Biochemist: This site on integration host factor subunit alpha mixes leucines and phenylalanines with glutamates and basic residues. How does a nanobody cover the greasy parts without burying an unpaired charge? Here are the sequences.

Target: MGALTKAEMAERLYEELGLNKREAKELVELFFEEIRHALEENEQVKLSGFGNFDLRDKRQRPGRNPKTGEEIPITARRVVTFRPGQKLKARVEAYAGTKP

Starting nanobody: QVQLVESGGGLVQAGGSLRLSCAVSGRIYSYLPVGWFRQAPGKEREFVATILRRSGTKLYADSVKGRFTISRDTAKNMVFLQMNSLKIEDTALYYCAVFNLLFFLFGIPSDDLDYWGQGTQVTVSS

Computed backbone of the complex, before any changes:
């Protein structure tokens, strides 16, 4: 069994929504593009039942060499965190103690 | 809290037109599509049209292409469905919805992402 792909997602939407296959693929692509864009604008992405994507800005801050006292800055960066929702965790944990 | 209120339904003769409106109150996350669904008596609810918030891309079920047009007024937080060349089979209760594509993809229900209006009745007579 292979990975779930955008093409397989599109097939499910074609069947569920009555779009043609090209439009279903476009909808999948645009849905993830909307999520990416929201994250870039620091909007919380809450997909209740599935999970949350959050952005954290780690600002440049002073660091210091404790031996010499020399300042060594820690660079700024932005980090994406995914936290699975309770419903998703429960479904995954239904296989507790077994290997797929 | 998100509320969706539909209006503009009514009785119309086949070949006629109606414009449905959906007033959206509350905050909708930018990544959630807003669209229209309909349910005829004795049938399952079916997708009609959606508009993606950031891109503005419009998608339609094959059964309504060329006849229906979705649009929005972002300043007024409203979504519209212009229905032209109406057929008897378009008779249904029409719902405005914020819907969760992940439910259709994975079957995971999401109480926070699926907001539905009460519906507005469209009846097409011969």
């Amino acid at each position: 069994m292979g990975a779930l792909t955008k093409a397989e997602m599109a097939e499910r939407l074609y069947e569920e929504l009555g779009l043609n296959k090209r439009e279903a693929k476009e909808l999948v692509e645009l849905f993830f593009e909307e999520i990416r864009h929201a994250l870039e604008e620091n909007e919380q992405v809450k997909l209740s039942g599935f999970g949350n994507f959050d952005l954290r800005d780690k600002r440049q801050r002073p660091g210091r060499n404790p031996k010499t006292g020399e300042e060594i800055p820690i660079t700024a960066r932005r980090v994406v965190t995914f936290r699975p929702g309770q419903k998703l965790k429960a479904r995954v944990e239904a296989y507790a103690g077994t290997k797929p | 809290q998100v509320q969706l209120v539909e209006s503009g339904g009514g009785l119309v003769q086949a070949g006629g037109s109606l414009r449905l409106s959906c007033a959206v109150s509350g905050r909708i996350y930018s990544y959630l599509p807003v669209g229209w669904f309909r349910q005829a008596p004795g049938k399952e609810r079916e997708f009609v049209a959606t508009i993606l918030r950031r891109s503005g891309t419009k998608l339609y079920a094959d059964s309504v292409k060329g006849r229906f047009t979705i649009s929005r007024d972002t300043a007024k937080n409203m979504v519209f469905l212009q229905m032209n060349s109406l057929k008897i089979e378009d008779t249904a209760l029409y719902y405005c919805a914020v819907f969760n594509l992940l439910f259709f993809l994975f079957g995971i229900p999401s109480d926070d992402l699926d907001y539905w209006g009460q519906g507005t009745q469209v009846t097409v007579s011969s």

Structural biologist: We can compare variants, though every structure and binding effect here is computed, not measured. Numbering runs sequentially along each chain, without an antibody scheme. Substitutions are always in the binder, and each variant is made from the incumbent, the best design so far.

Biochemist: In CDR3, Asp112 hydrogen-bonds to target Ser48 and Leu113 rests on target Leu47. Is Asp112His/Leu113Gln likely to hurt the interaction?

Structural biologist: Yes, it likely does. No reliable pose emerges, so blaming the lost charge or the lost hydrophobic contact would be guesswork.

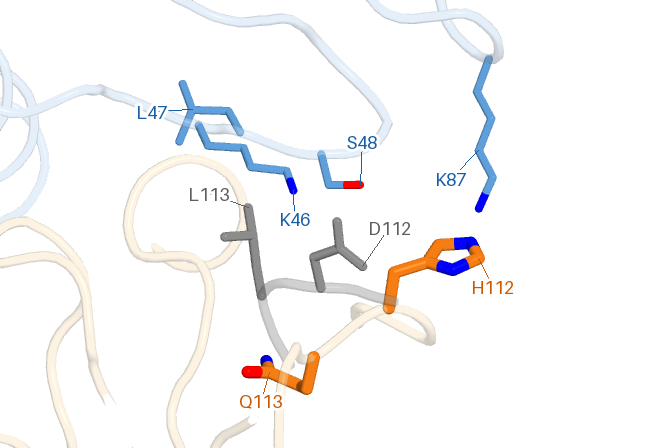
Asp112His/Leu113Gln overlaid on the earlier pose near target Leu47 and Ser48, with old side chains gray, new ones orange and target residues blue. The close-ups each come from a single predicted structure, whose polar contacts are dashed; the text goes by what most predictions agree on, which may be fewer bonds.

Biochemist: CDR2's Thr57 touches target Leu30, and Leu59 target Glu23 and Leu27. CDR3's Leu105 packs against target Met9 and Leu13, while Gly107 grazes target Arg91. Is Thr57Ile/Leu59Phe/Leu105Glu/Gly107Thr deleterious?

Structural biologist: Yes, it is predicted to be. The placement is uncertain, but a carboxylate against methionine and leucine is one plausible cause.

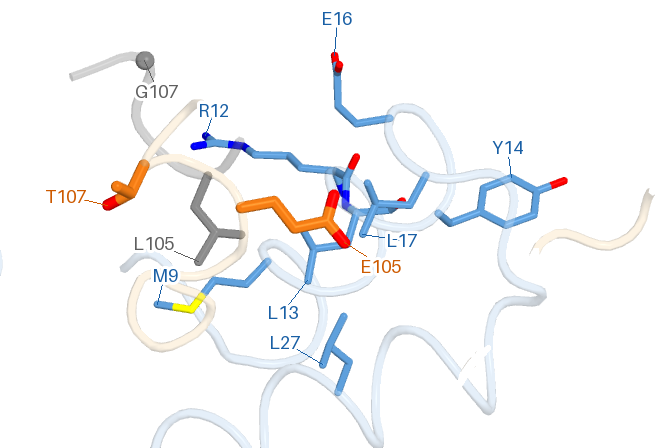
Leu105Glu/Gly107Thr overlaid on the earlier pose near target Met9, Arg12 and Leu13.

Biochemist: In CDR3, Phe104 lies on target Glu16 and Leu17, and Phe106 on target Leu4 and Phe50. What is the expected effect of Phe104Ile/Phe106Glu?

Structural biologist: It is expected to diminish binding. Without a dependable pose, I can only suspect that glutamate suits that nonpolar patch poorly.

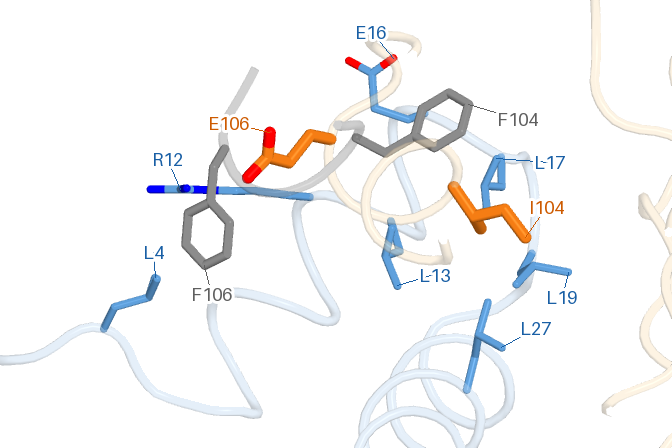
Phe104Ile/Phe106Glu overlaid on the earlier pose near target Leu4, Glu16 and Leu17.

Biochemist: Leu105, besides its packing, makes a backbone hydrogen bond to target Arg12. Is Leu105Ile worth it?

Structural biologist: Probably, yes. A gain is predicted, and this becomes the incumbent. Isoleucine keeps the same partners, while binder Arg54 loses its salt bridge to target Glu43, so the contacts don't explain the gain.

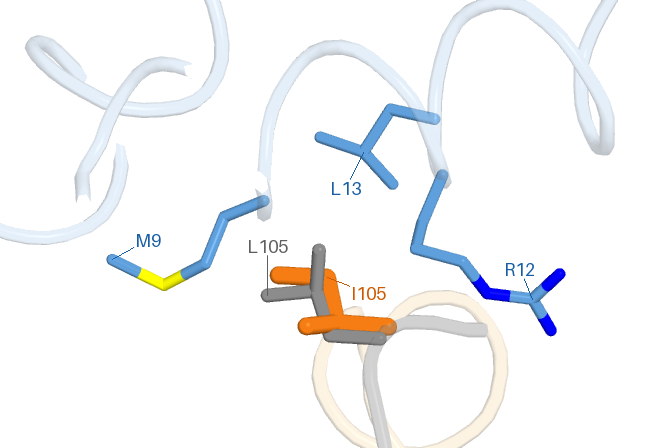
Leu105Ile beside target Met9, Arg12 and Leu13.

Biochemist: Phe103 has no lasting contact, and Phe104 covers target Glu16 and Leu17. Does Phe103Leu/Phe104Leu weaken or strengthen binding?

Structural biologist: It weakens predicted binding. Both positions stay hydrophobic, and there is no trustworthy pose to show why the pair fails in this background.

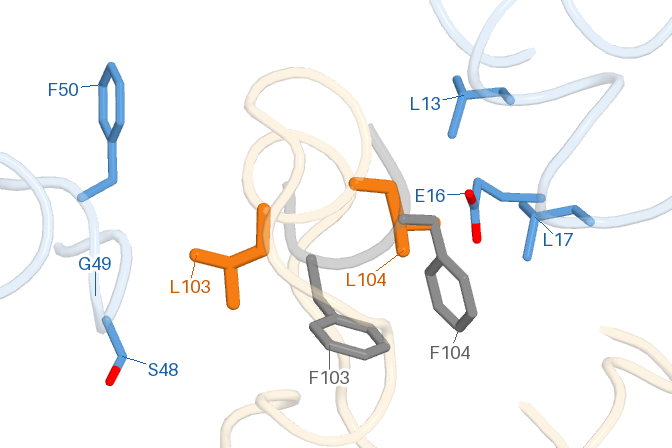
Phe103Leu/Phe104Leu near target Glu16, Leu17 and Phe50.

Biochemist: CDR2's Lys58 makes no steady contact. Is Lys58Pro likely to hurt?

Structural biologist: No, the predicted interaction stays about the same, and the incumbent stands. Proline doesn't engage the target either, which may explain the tolerance, although a few contacts appear elsewhere.

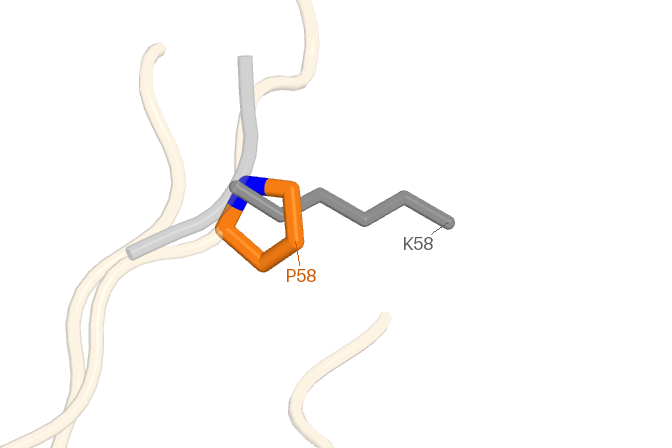
Lys58Pro, with no target residue close enough to draw.

Biochemist: CDR1's Tyr31 packs around target Ile35, Val45 and Leu47 and hydrogen-bonds to the target's Lys46 backbone. Arg53 brushes target Glu34, Asn100 brushes target Leu47 and Ser48, and Phe104 covers target Glu16 and Leu17. Is Tyr31Phe/Arg53Trp/Asn100Glu/Phe104Leu deleterious?

Structural biologist: No, it is predicted to be advantageous, and all four carry forward. The pose shifts. Binder Phe31 keeps the hydrophobic partners without the hydrogen bond, Leu104 keeps both neighbours, Glu100 just reaches target Ser48, and Trp53 has no steady partner. Framework Phe37 now meets target Leu17. The new seating may be what helps, but no single substitution can take the credit.

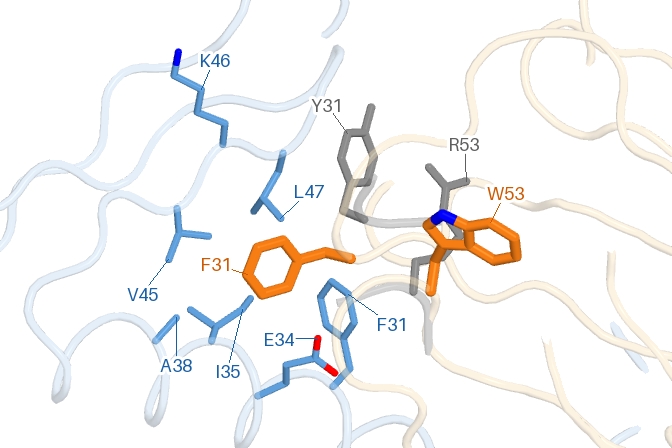
Tyr31Phe/Arg53Trp near target Glu34, Ile35, Val45 and Leu47, with the old binder overlaid on the new pose.

Biochemist: CDR1's Tyr29 now leans on target Ser48. What should I expect from Tyr29Asn?

Structural biologist: Essentially no effect on predicted binding, so tyrosine stays. Asparagine hydrogen-bonds to the target's Lys46 backbone, perhaps an even trade for the ring's packing.

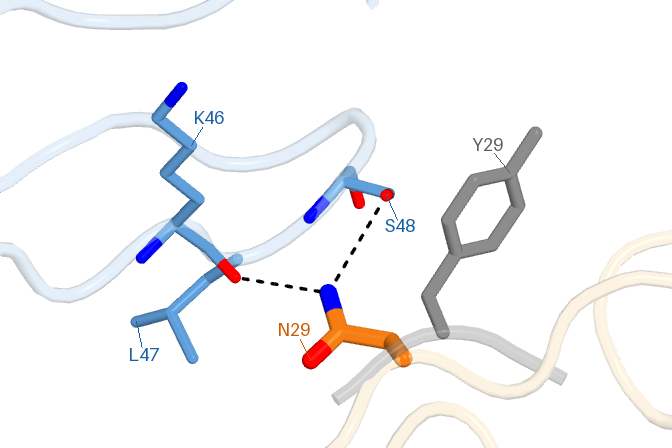
Tyr29Asn beside target Lys46, Leu47 and Ser48.

Biochemist: Phe103 now touches target Gly49, Phe50 and Lys87, and Ser110 grazes target Arg91. Is Phe103Leu/Ser110Arg worth it?

Structural biologist: Probably. A gain is predicted, making this the incumbent. Leu103 keeps target Gly49 and Phe50, while Arg110 finds no steady partner. Binder Gly107 gains a backbone hydrogen bond to target Arg91, and Ile108 packs on target Lys87 and Leu88, so the loop may settle better despite some lost contacts. Leucines at both 103 and 104 fared badly earlier, so context seems to matter.

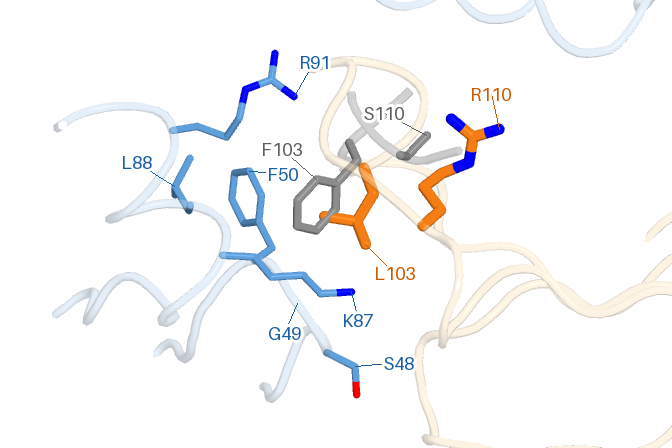
Phe103Leu/Ser110Arg near target Gly49, Phe50, Lys87 and Arg91.

Biochemist: Leu59 touches target Glu26 and Leu27, and Glu100 target Ser48. Leu101 sits among target Leu13, Leu27 and Phe31, and Phe106 against target Leu4 and Phe50. Does Leu59Ile/Glu100Asn/Leu101Phe/Phe106Trp weaken or strengthen binding?

Structural biologist: It weakens it in the model. Ile59 trades target Glu26 for Leu30, Asn100 bonds to the target's Ser48 backbone, and Phe101 adds target Val28. Trp106, however, leaves both of phenylalanine's partners, and binder Gly107 loses its hydrogen bond. The indole may be too bulky there.

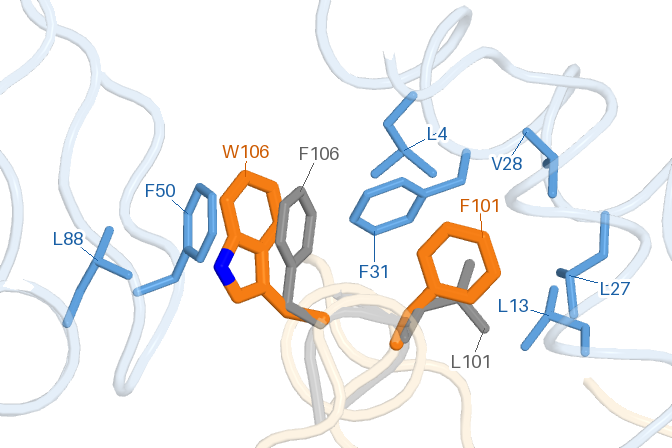
Leu101Phe/Phe106Trp near target Leu4, Leu13, Phe31 and Phe50.

Biochemist: Thr57 contacts target Leu30, Leu59 target Glu26 and Leu27, Phe99 target Leu17, and Leu113 target Ser48. Is Thr57Ser/Leu59Ile/Phe99Ser/Leu113Phe likely to hurt?

Structural biologist: Yes, the predicted loss is large. No credible pose remains. The two serines remove nonpolar surface that covered target leucines, which could contribute.

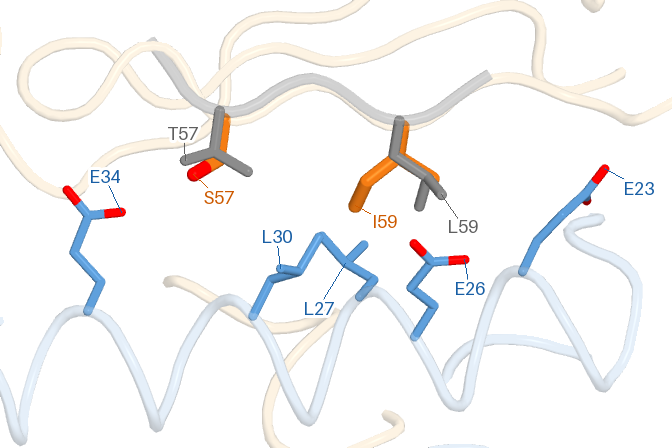
Thr57Ser/Leu59Ile overlaid on the earlier pose near target Glu26, Leu27 and Leu30.

Biochemist: Binder Phe31 packs around target Ile35, and Arg54 pairs with target Glu34, Glu41 and Glu43. Phe99 touches target Leu17, and Leu102 target Phe31, Leu47 and Phe50. Is Phe31Gly/Arg54Tyr/Phe99His/Leu102Met deleterious?

Structural biologist: Yes, severely so by prediction. The binder cannot be placed with confidence. Removing a well-packed ring and a salt-bridging charge together may be too much.

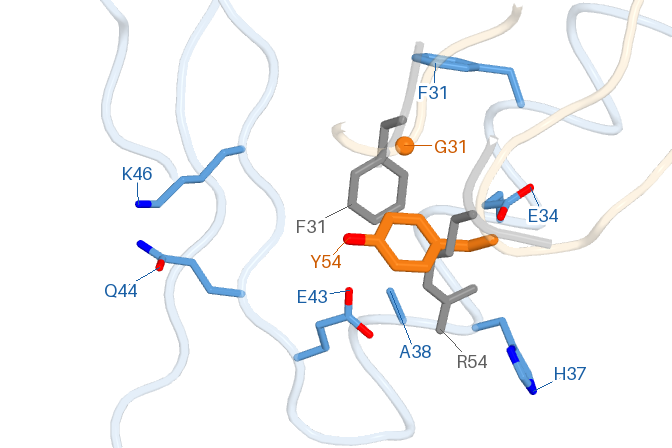
Phe31Gly/Arg54Tyr overlaid on the earlier pose near target Glu34, Ala38 and Glu43.

Biochemist: Next to Arg54 and its salt bridges, Ser55 hydrogen-bonds to target Glu34. What is the expected effect of Arg54Tyr/Ser55Asp?

Structural biologist: It is expected to diminish binding. Both new residues reach target His37 and make backbone hydrogen bonds to target Glu34, but the salt bridges vanish. Removing a positive charge and adding a negative one probably suits this acidic patch badly.

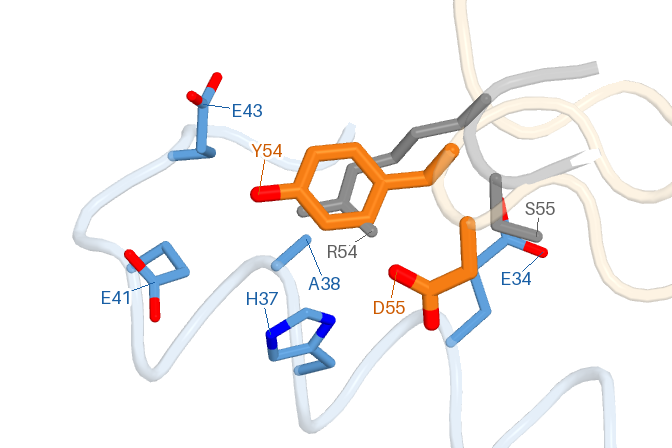
Arg54Tyr/Ser55Asp beside target Glu34, His37, Glu41 and Glu43.

Biochemist: Ile105 packs against target Met9 and Leu13. Is Ile105Phe worth it?

Structural biologist: Not for binding, as little change is expected, so isoleucine stays. The ring also reaches target Val28 and Phe31, but binder Leu101 and Ile108 lose contacts, possibly cancelling that benefit.

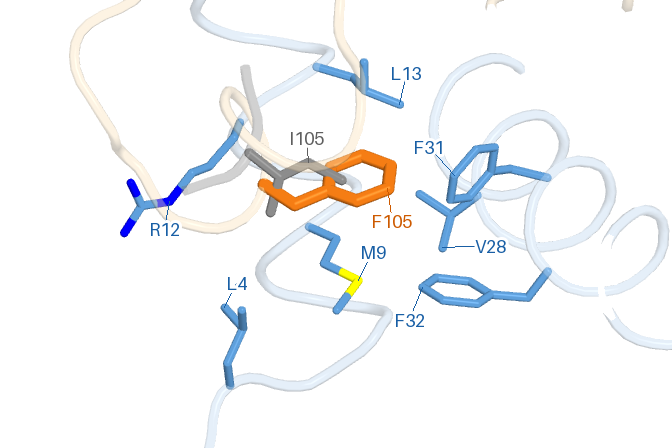
Ile105Phe among target Met9, Leu13, Val28 and Phe31.

Biochemist: CDR1's Pro33 has no steady partner, and Ile108 touches target Lys87, Leu88 and Arg91. Does Pro33Val/Ile108Leu weaken or strengthen binding?

Structural biologist: It strengthens predicted binding and becomes the incumbent. Val33 reaches target Phe31, while Leu108 trades target Lys87 for Phe50. Covering these aromatic rings more fully plausibly helps, though I can't separate the two contributions.

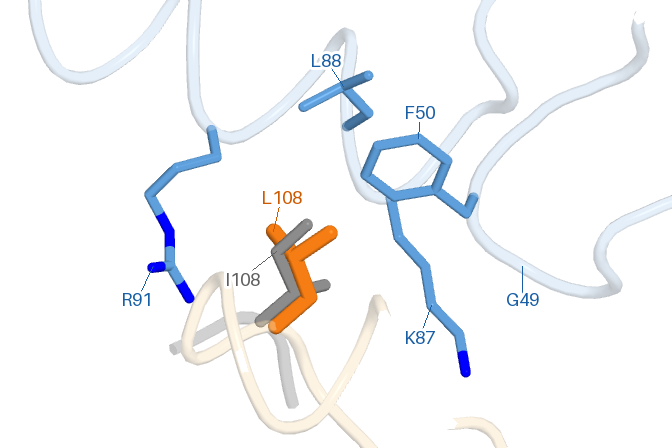
Ile108Leu beside target Phe50, Leu88 and Arg91.

Biochemist: CDR2's Leu52 rests on target Leu30, Phe31 and Glu34, while Glu100 only skims the area around target Ser48. Is Leu52Asn/Glu100Asn likely to hurt?

Structural biologist: Yes, a large loss is predicted. Asn100 bonds to the target's Ser48 backbone, but Asn52 hardly reaches the helix, and binder Val33 loses target Phe31. Since earlier incumbents carried Asn100, I suspect mainly the loss of leucine's packing.

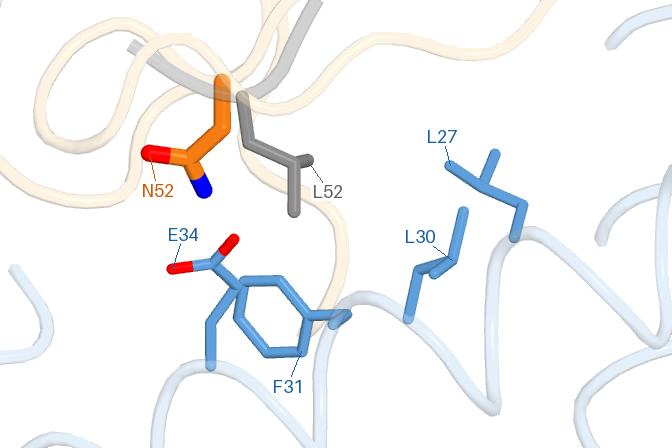
Leu52Asn beside target Leu30, Phe31 and Glu34.

Biochemist: Phe99 touches target Leu17, and Leu101 target Leu13, Leu27 and Phe31. Is Phe99Ile/Leu101Asn deleterious?

Structural biologist: Yes, according to the prediction. Ile99 keeps its partner, but Asn101 moves to target Leu47 and the Ser48 backbone, and neighbouring binder leucines rearrange. The amide probably cannot replace leucine in that hydrophobic cluster.

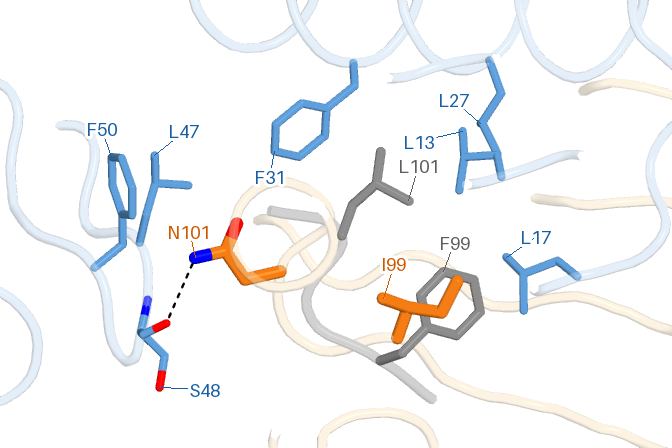
Phe99Ile/Leu101Asn near target Leu17, Leu27, Phe31 and Ser48.

Biochemist: Thr57 and, marginally, Lys58 touch target Leu30. Leu59 spans target Glu26, Leu27 and Leu30, and Leu102 nestles among target Phe31, Phe32 and Phe50. What is the expected effect of Thr57Val/Lys58Leu/Leu59Lys/Leu102Glu?

Structural biologist: It is expected to diminish binding greatly. Val57 keeps its contact, Leu58 has no steady one, and Lys59 forms a salt bridge with target Glu26. Glu102 bonds to the target's Ser48 backbone but abandons target Phe32 and Phe50. Putting a charge beside that aromatic cluster likely costs more than the new polar contacts repay.

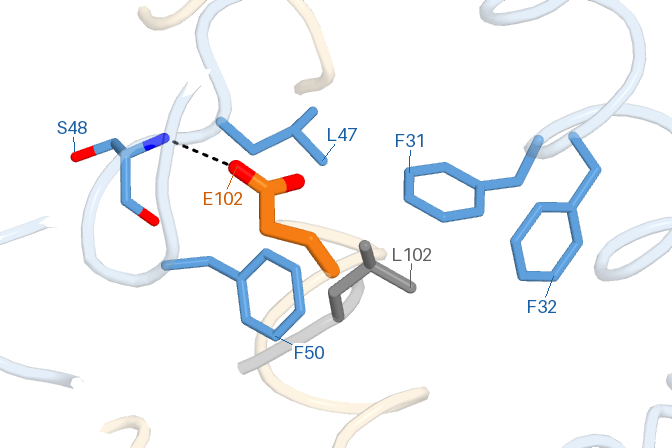
Leu102Glu near target Phe31, Phe32, Ser48 and Phe50.

Biochemist: Which design is best overall?

Structural biologist: The one carrying Tyr31Phe/Pro33Val/Arg53Trp/Asn100Glu/Phe103Leu/Phe104Leu/Leu105Ile/Ile108Leu/Ser110Arg. Its predicted binding is far better than the starting design's, with moderate confidence in the interface.

Final nanobody: QVQLVESGGGLVQAGGSLRLSCAVSGRIYSFLVVGWFRQAPGKEREFVATILWRSGTKLYADSVKGRFTISRDTAKNMVFLQMNSLKIEDTALYYCAVFELLLLIFGLPRDDLDYWGQGTQVTVSS

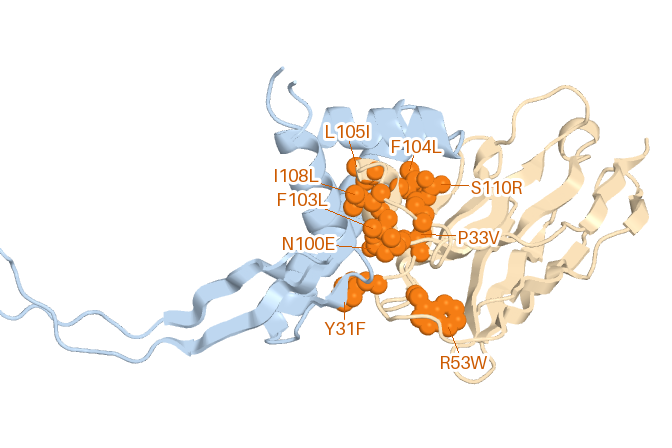
The final complex, with the target pale blue, the binder pale orange and side chains that differ from the start as orange spheres.

Biochemist: So what does this target want from a binder?

Structural biologist: The predictions favor a hydrophobic CDR3: leucines at 101 to 104 and 108, isoleucine or phenylalanine at 105, and phenylalanine at 99 and 106. These cover the target's Leu13, Leu17, Leu27, Phe31, Phe32 and Phe50. Binder Phe31, Val33, Leu52 and Leu59 extend the nonpolar cover, while Arg54 and Ser55 supply a positive charge and hydrogen bonds at the acidic patch around target Glu34. Binder positions 29 and 58 appear more forgiving.

The predictions argue against polar or charged side chains at binder positions 52, 101, 102, 105 and 106, against tryptophan at 106, and against giving up Arg54. Most of that evidence comes from combined substitutions, so each position's share is an inference. In these models, a new hydrogen bond or salt bridge seldom makes up for lost hydrophobic packing.